The site considered here on enamine/imine deaminase poses a problem of charge and water. Its helices and loops are crowded with aspartate and glutamate, interspersed with small side chains and a few aromatic rings, and any partner that covers such a surface must compensate for the water it displaces. The binder is a 113-residue nanobody (VHH). All structures and binding outcomes described here come from computation, and none has been measured.

The target sequence is: MGKETIHTDDGPPAAGAYSQATTDGDLVFTAGQIALTPDGDPLSGEPIAVQTERALDNLAAVLEAAGTDFGNVLKTTVYLADIDDFEAMNEVYASYFESEPPARSAVQAGALPLGMAVEIEAVATRP

The starting nanobody is: DVQLQASGGGSVQAGGSLRLSCVASQNDSPLRNMGWYRQVPGSQRERVALIARRLIDYAGSVEGRFTISRDNAKNSIYLQMNNLKPEDSAVYYCRAFDGKIYWGQGTQVTVSS

Predicted complex (target, then binder):
Amino acid sequence: MGKETIHTDDGPPAAGAYSQATTDGDLVFTAGQIALTPDGDPLSGEPIAVQTERALDNLAAVLEAAGTDFGNVLKTTVYLADIDDFEAMNEVYASYFESEPPARSAVQAGALPLGMAVEIEAVATRP
Amino acid sequence: DVQLQASGGGSVQAGGSLRLSCVASQNDSPLRNMGWYRQVPGSQRERVALIARRLIDYAGSVEGRFTISRDNAKNSIYLQMNNLKPEDSAVYYCRAFDGKIYWGQGTQVTVSS
Repeated sequence: MGKETIHTDDGPPAAGAYSQATTDGDLVFTAGQIALTPDGDPLSGEPIAVQTERALDNLAAVLEAAGTDFGNVLKTTVYLADIDDFEAMNEVYASYFESEPPARSAVQAGALPLGMAVEIEAVATRP
Repeated sequence: DVQLQASGGGSVQAGGSLRLSCVASQNDSPLRNMGWYRQVPGSQRERVALIARRLIDYAGSVEGRFTISRDNAKNSIYLQMNNLKPEDSAVYYCRAFDGKIYWGQGTQVTVSS
């Protein structure tokens, strides 16, 4: 049993030396998701709520391709360009994790790719 | 799995109103995260309105004109669209999120000037 890489056209393509997610068969580790559309268009000029929604929808597409879903997420890490965006980000985030939410870290980063306001990664079980 | 049936689209003159409905079938409990999205050909679907247990959010372009609501007894959401404009013309999709994303079939809204 070894490493398996995950790919979907329903999320932004991996542009570089990384996979959208990887799994050992039991756990799924996603790349950090930012507000890129599946066609690769950046939403970096949009409000934090729009960017958070796009990042979480990208995460959903990657998790689905991995054979899992948000109900199986054990941990998220939220990177914010500005921690003062936390409450606005969290209003959107909470709508994706209303019951039995995963463990979460939220932290300010010095900068995010493409000038994004938010990046989200997840670890999930695979049923 | 969740099945979503949207209805209520149609043709209307600018300034008019329409009410969209979406009913979710074959689910054991009320869906908590639902919304309306719209799409014109050649574009990505864009969020119009979102309703969840503790959140209602609207796209800026429709705020003040559109109202999303939910009837948990009927497992349904609605979109009241007032003061419609030609730029509101699109296919409107109901979406539900319950661990993953589910889409309805879409209903056409056409607003003539």

Residues are numbered sequentially along each chain, without an antibody numbering scheme. In the starting model, CDR1 and CDR2 meet the target between E91 and E98, CDR3 lies against target D57, A60, F70 and Y96, and the framework reaches target E53 and T37. Each mutant is made from, and compared with, the best design so far, called the baseline.

The first mutation, F97Y, adds a hydroxyl to a CDR3 ring that rests against target F70 and Y96. The takeaway is that predicted binding deteriorates. The mutant cannot be placed reliably on the target, so its contacts are unknown, but a hydroxyl may be costly to bury between aromatic neighbours.

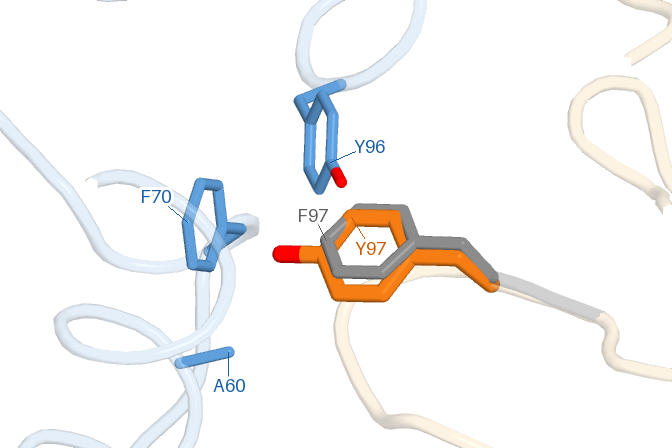
F97Y is shown in an overlay near target A60, F70 and Y96, with the old side chain gray, the new one orange and target residues blue. In every panel, a dashed line is a polar contact in that particular model; the text follows the consensus of the predictions, so the two can differ.

R53Y replaces a CDR2 arginine whose backbone hydrogen-bonds to target E98. If this mutation is made, binding is likely to be poorer in the model. No dependable arrangement emerges, and one possibility is that a rigid, bulky ring fits this polar region badly.

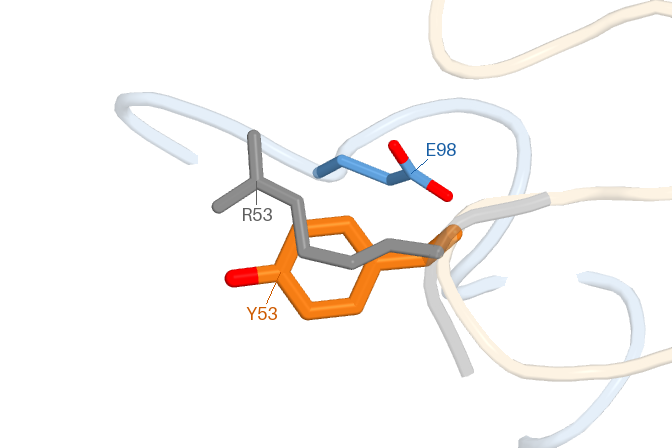
An overlay shows R53Y beside target E98.

R53N puts a short amide in place of the same arginine, with its backbone bond to target E98. The computed binding call is a gain, and this mutant becomes the baseline. Binder N53 hydrogen-bonds to target E91, and its neighbours adjust: R54 forms a salt bridge with target E91, A52 meets target V92, and R32 bonds to the backbone of target A94. Binder N33 loses its bond to the backbone of target S95, and framework Q44 leaves target T37. The smaller residue plausibly lets CDR2 settle against the helix.

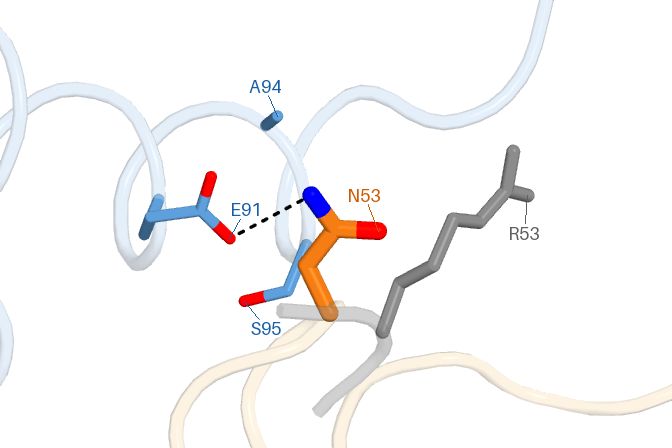
An overlay shows R53N with target E91, A94 and S95.

N53P exchanges that asparagine, and its hydrogen bond to target E91, for proline. In this model, the mutation appears to leave the binder much worse at binding. Its contacts cannot be assigned, but proline has no hydrogen-bond donor and restricts the backbone, either of which could unsettle CDR2.

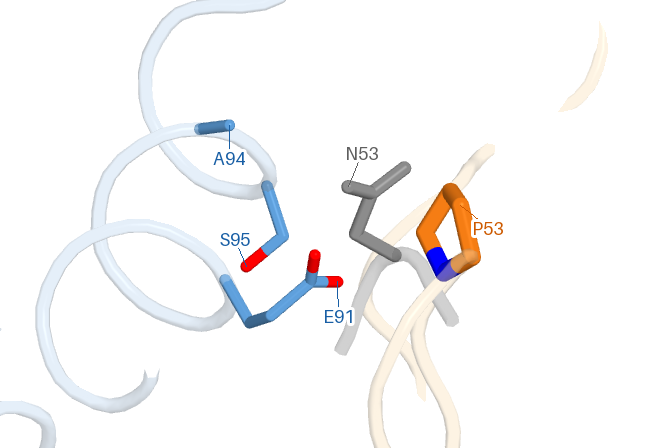
N53P is overlaid near target E91, A94 and S95.

R54D reverses the charge of a CDR2 residue that lies against target E91, holding it by a salt bridge and a backbone hydrogen bond. Against the baseline, predicted binding is weaker. The geometry is uncertain, although repulsion between the new carboxylate and target E91 is a reasonable explanation.

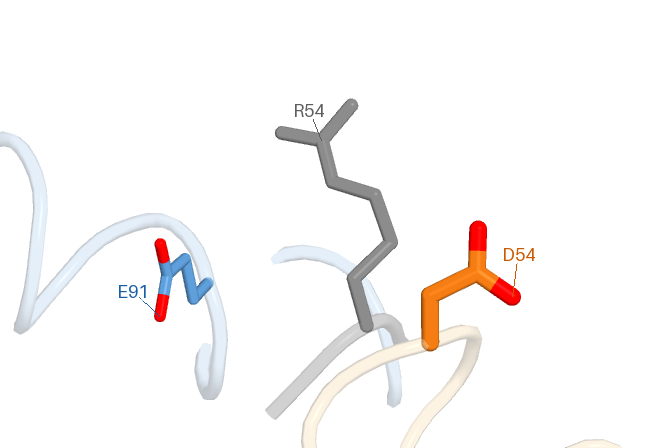
R54D is shown beside target E91.

N33T, A52N and L55K are made together. In the baseline, binder N33 touches and hydrogen-bonds to target S95, A52 sits against target V92, and L55 contacts target A49. Under these mutations, modelled affinity moves sharply downward. No reliable complex results; crowding at binder position 52 is conceivable, but the three effects cannot be separated.

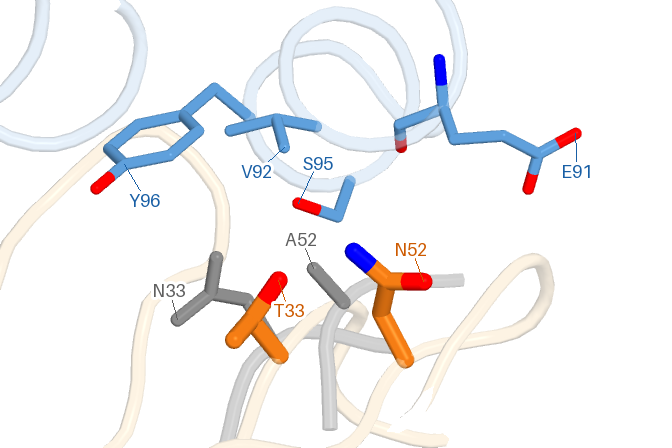
N33T and A52N are overlaid near target E91, V92, S95 and Y96.

F97Y is now made in the N53 background, where the phenylalanine still lies against target F70 and Y96. The takeaway here is that predicted binding deteriorates severely, again without a trustworthy placement. Losses in two backgrounds suggest that this patch prefers a ring with no polar tip.

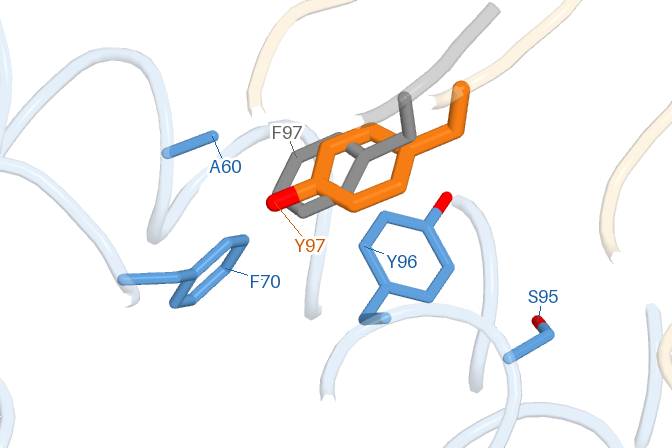
F97Y is shown among target A60, F70, S95 and Y96.

The next mutant combines R32Q, D57F and R95H. Binder R32 bonds to the target backbone at A94 and E98 and leans on S95 and E98, while binder D57 only grazes target V50. Binder R95, in CDR3, forms salt bridges with target E53 and D57 and a hydrogen bond with target Y96. If all three mutations are made, binding is expected to be far poorer. The new contacts are unresolved, but removing two arginines from an acidic interface is a plausible cause.

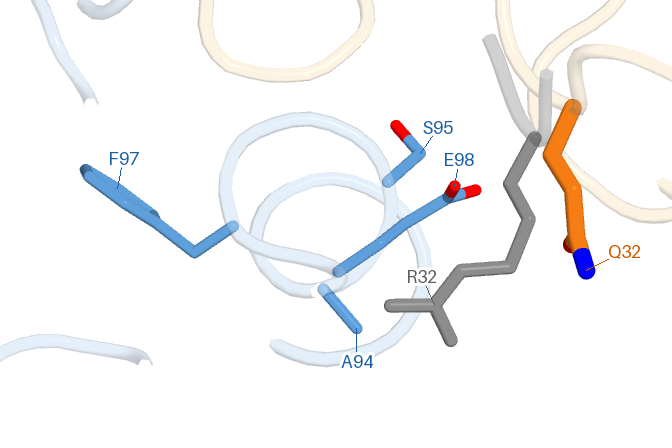
R32Q is shown with target A94, S95, F97 and E98.

R95N alters only the arginine that links target E53, D57 and Y96. The predicted binding call is a large loss. The model finds no convincing fit, probably because a short, neutral amide can neither span these residues nor offset the two carboxylates.

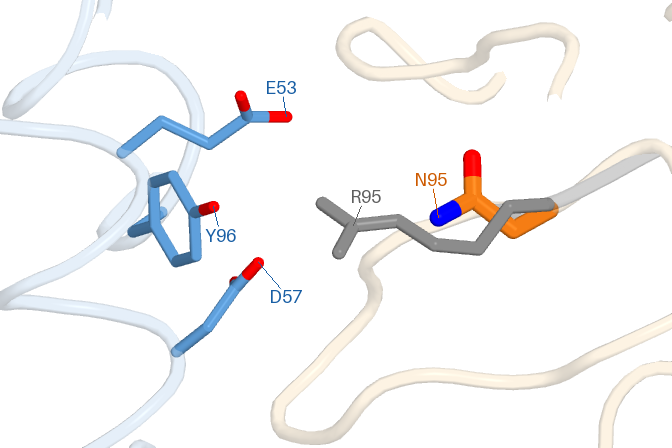
An overlay shows R95N with target E53, D57 and Y96.

N53M substitutes a flexible, nonpolar chain for the amide bonded to target E91. In this model, it appears to leave the nanobody a much weaker binder. Although the complex is poorly defined, the result agrees with a preference for a compact hydrogen-bonding residue at this position.

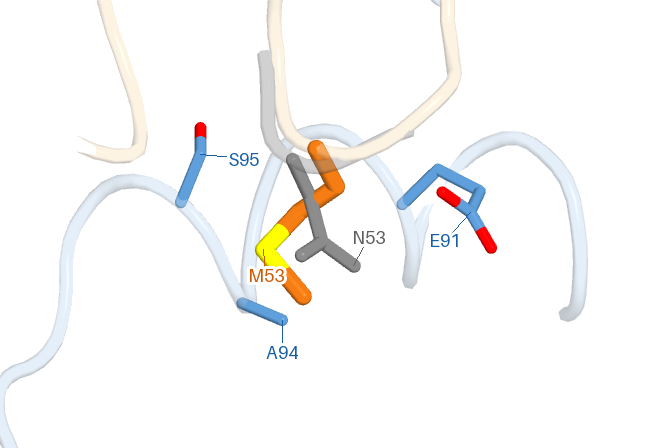
N53M is shown near target E91, A94 and S95.

G99D adds an acidic side chain where CDR3 makes a backbone-to-backbone hydrogen bond with target F70. Relative to the baseline, computed binding is weaker. No firm contacts can be read, but the carboxylate would lie near target D69 and may be repelled by it.

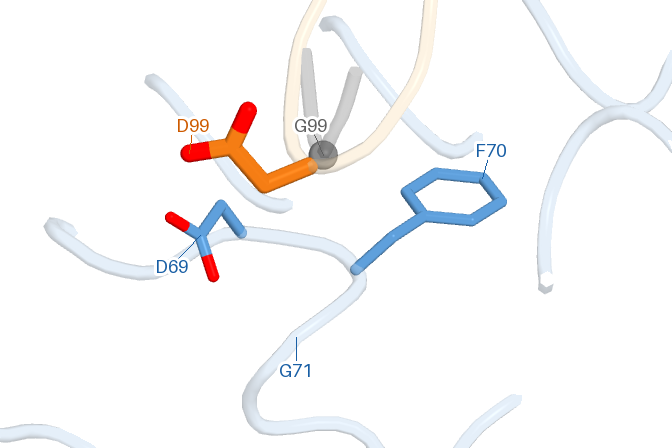
G99D is overlaid beside target D69, F70 and G71.

R95T places a small, branched alcohol at the position that pairs with target E53 and D57 and bonds to Y96. Under this mutation, predicted affinity falls steeply, and no binding geometry is established. Threonine and asparagine are both polar, so polarity alone seems an inadequate substitute for the charge and reach of arginine.

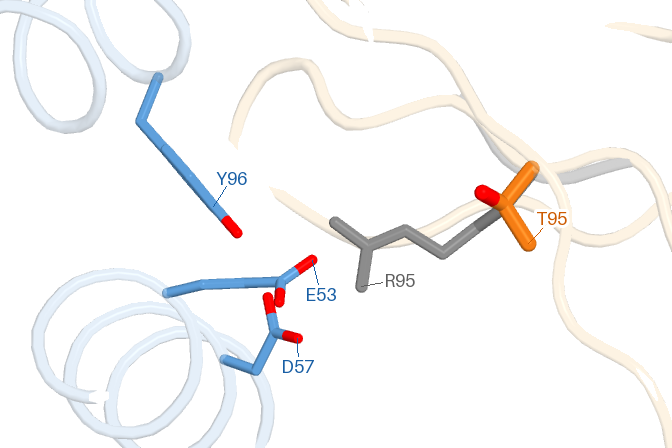
An overlay shows R95T near target E53, D57 and Y96.

L50F, L55K and R95N change a CDR2 leucine that brushes target E53, another that contacts target A49, and the arginine bridging target E53 and D57. The takeaway for this combination is that modelled binding deteriorates greatly. Its interface is undetermined. Since R95N alone produces a large loss, little can be inferred about the other two mutations.

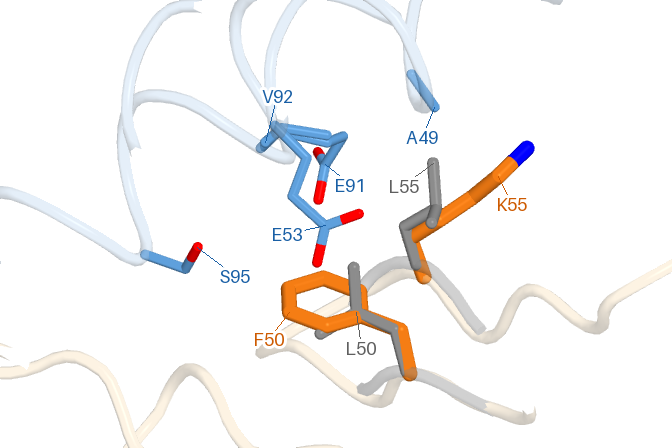
L55K and L50F are overlaid with target A49, E53, E91, V92 and S95.

A52V adds two methyl groups to the CDR2 alanine that rests on target V92. If it is made, binding is predicted to be much poorer. The mutant has no credible placement, which suggests that alanine already fills the available space and that a branched side chain holds the loop away from the helix.

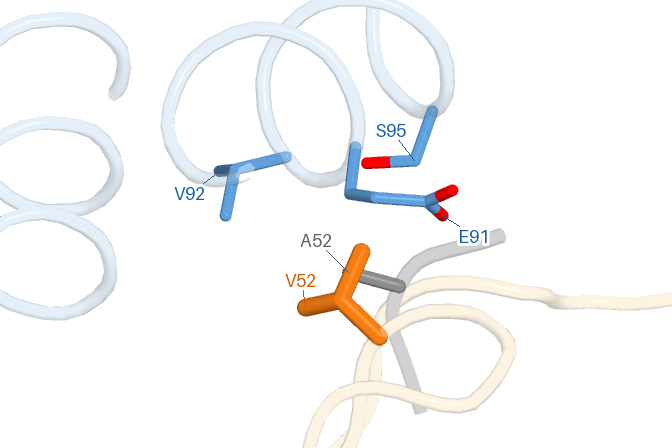
A52V is shown against target E91, V92 and S95.

I101R replaces a CDR3 isoleucine lying against target D57. The modelled binding call is a gain, and the mutation is carried forward. Binder R101 forms salt bridges with target D10 and E64, lies along A60 and A61, and bonds to E64 through its backbone. Elsewhere, binder N33 gains contact with target Y96, and N53 with target E91 and S95. Arginine seems to suit this spot because its aliphatic stem covers the alanines while its charged tip reaches the acids.

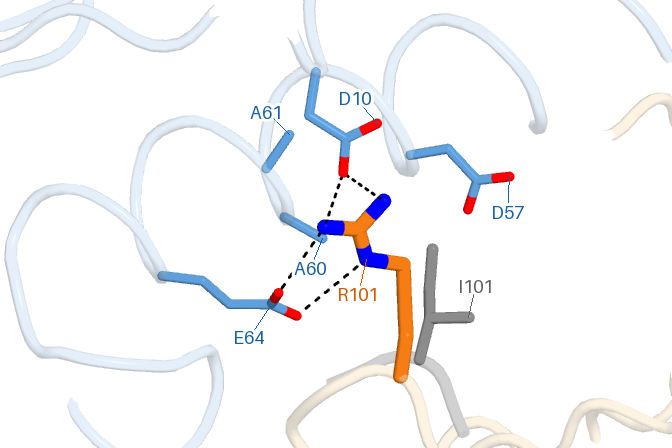
I101R is shown with target D10, D57, A60, A61 and E64.

R32K, R54S and D98R are introduced together. Binder R32 contacts target A94, S95 and E98, R54 has its salt bridge and backbone bond to target E91, and D98 in CDR3 has no consistent partner. In this model, the set appears to leave the binder better at binding, and all three enter the baseline. K32 keeps only the contact with target S95, S54 retains the backbone bond and trades the salt bridge for a hydrogen bond to target E91, and R98 forms a salt bridge with target E98. The charge reversal is an attractive explanation, but no mutant isolates it. The salt bridge from binder position 54 is apparently dispensable in this setting.

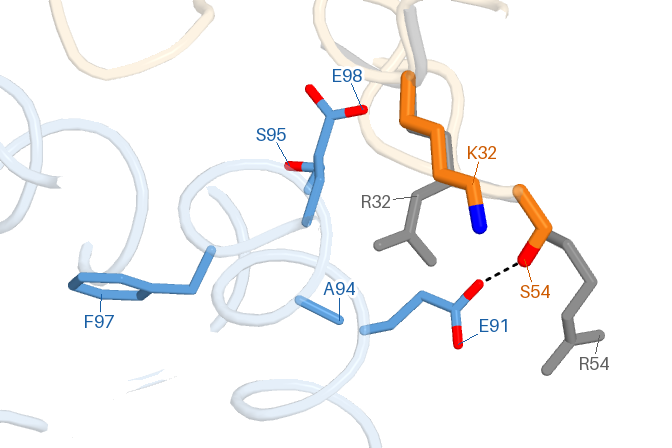
R32K and R54S are shown with target E91, A94, S95, F97 and E98.

L50N changes a leucine that by now sits against target E53. Compared with the baseline, predicted binding is stronger, and the mutation is kept. Binder N50 preserves the contact and adds a hydrogen bond to target E53, while framework R47 loses a salt bridge to that residue. An amide is presumably a better neighbour for a partly covered carboxylate than a hydrocarbon of similar shape.

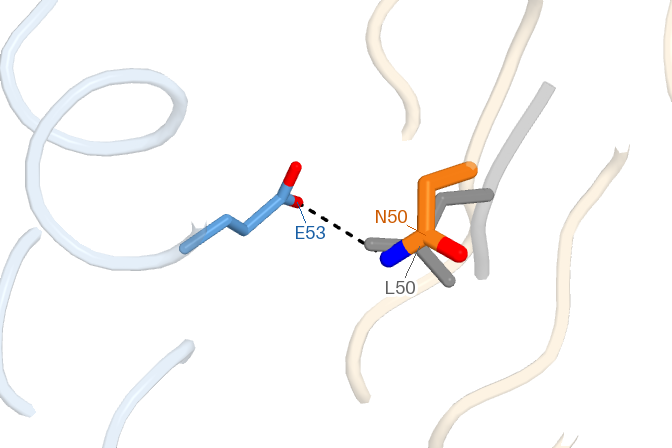
L50N is shown beside target E53.

S29K, A52V and R101G affect all three CDRs. Binder S29 makes marginal contact with target E98, A52 rests on target V92, and R101 engages target D10, A60, A61 and E64. Under these mutations, computed affinity drops sharply, and the contacts cannot be specified. A52V is already unfavourable alone and glycine cannot make the salt bridges of R101, so both may contribute; the effect of S29K is unknown.

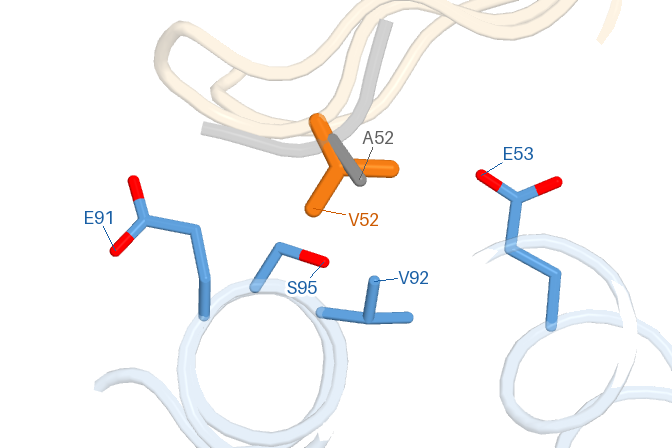
An overlay shows A52V with target E53, E91, V92 and S95.

Another mutant combines N53K, D57N and G99V. Binder N53 bonds to the backbone of target E91 and touches E91 and S95, binder D57 lies on target V50 near the like charge of E53, and G99 pairs with the backbone of target F70. The takeaway is that predicted binding deteriorates, so the baseline stands. K53 touches target E91, A94 and S95 without the hydrogen bond, N57 stays on target V50, and V99 keeps the backbone pairing while meeting target D69 and G71. Binder Q44, R47 and R95 gain polar contacts with target D39, E53 and Y96, respectively, and R101 leaves target A60. The missing bond at position 53 may matter, but with so much gained, the contacts do not readily explain the loss.

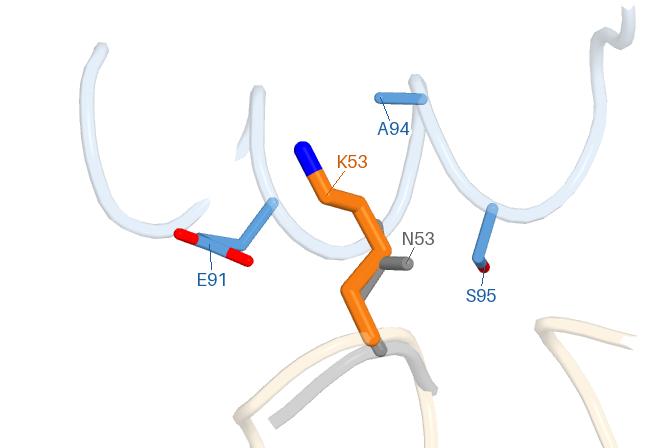
N53K is shown near target E91, A94 and S95.

The best design overall therefore carries R32K, L50N, R53N, R54S, D98R and I101R. It is predicted to bind far better than the starting nanobody, with moderate confidence in the modelled interface.

Its sequence is: DVQLQASGGGSVQAGGSLRLSCVASQNDSPLKNMGWYRQVPGSQRERVANIANSLIDYAGSVEGRFTISRDNAKNSIYLQMNNLKPEDSAVYYCRAFRGKRYWGQGTQVTVSS

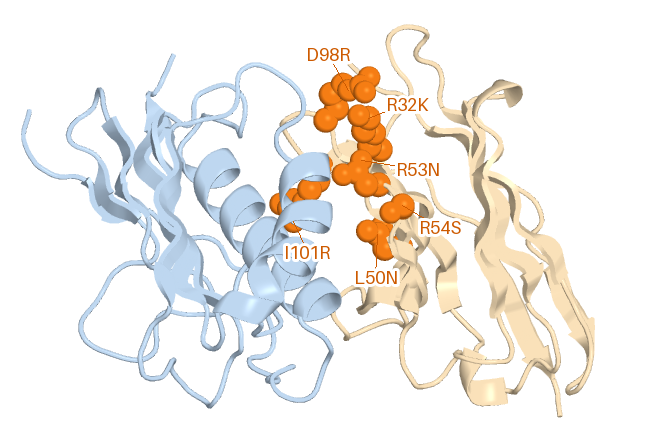
The whole final complex is shown with the target pale blue, the binder pale orange and the side chains that differ from the start as orange spheres.

The predictions favour a binder that meets the target's acids with long cationic side chains from CDR3 and short hydrogen-bonding ones from CDR2. In CDR3, R95 pairs with target D57 and R101 with target D10 and E64, and single mutations support both choices. R98 pairs with target E98, although its benefit is seen only in combination. Alongside these charges, binder F97 covers target A60, F70 and Y96, and the G99 backbone bonds to target F70. In CDR2, the preferred residues are asparagine at 50 for target E53, asparagine at 53 for target E91, and a small alanine at 52 against target V92. Serine or arginine at 54 can also engage target E91, while N33 in CDR1 holds target S95.

The predictions disfavour a hydroxyl on the binder's ring at 97, a short neutral residue at 95, added bulk at 52, and proline or large side chains at 53. They also argue against new carboxylates at binder positions 54 and 99, where the target already presents acids of its own.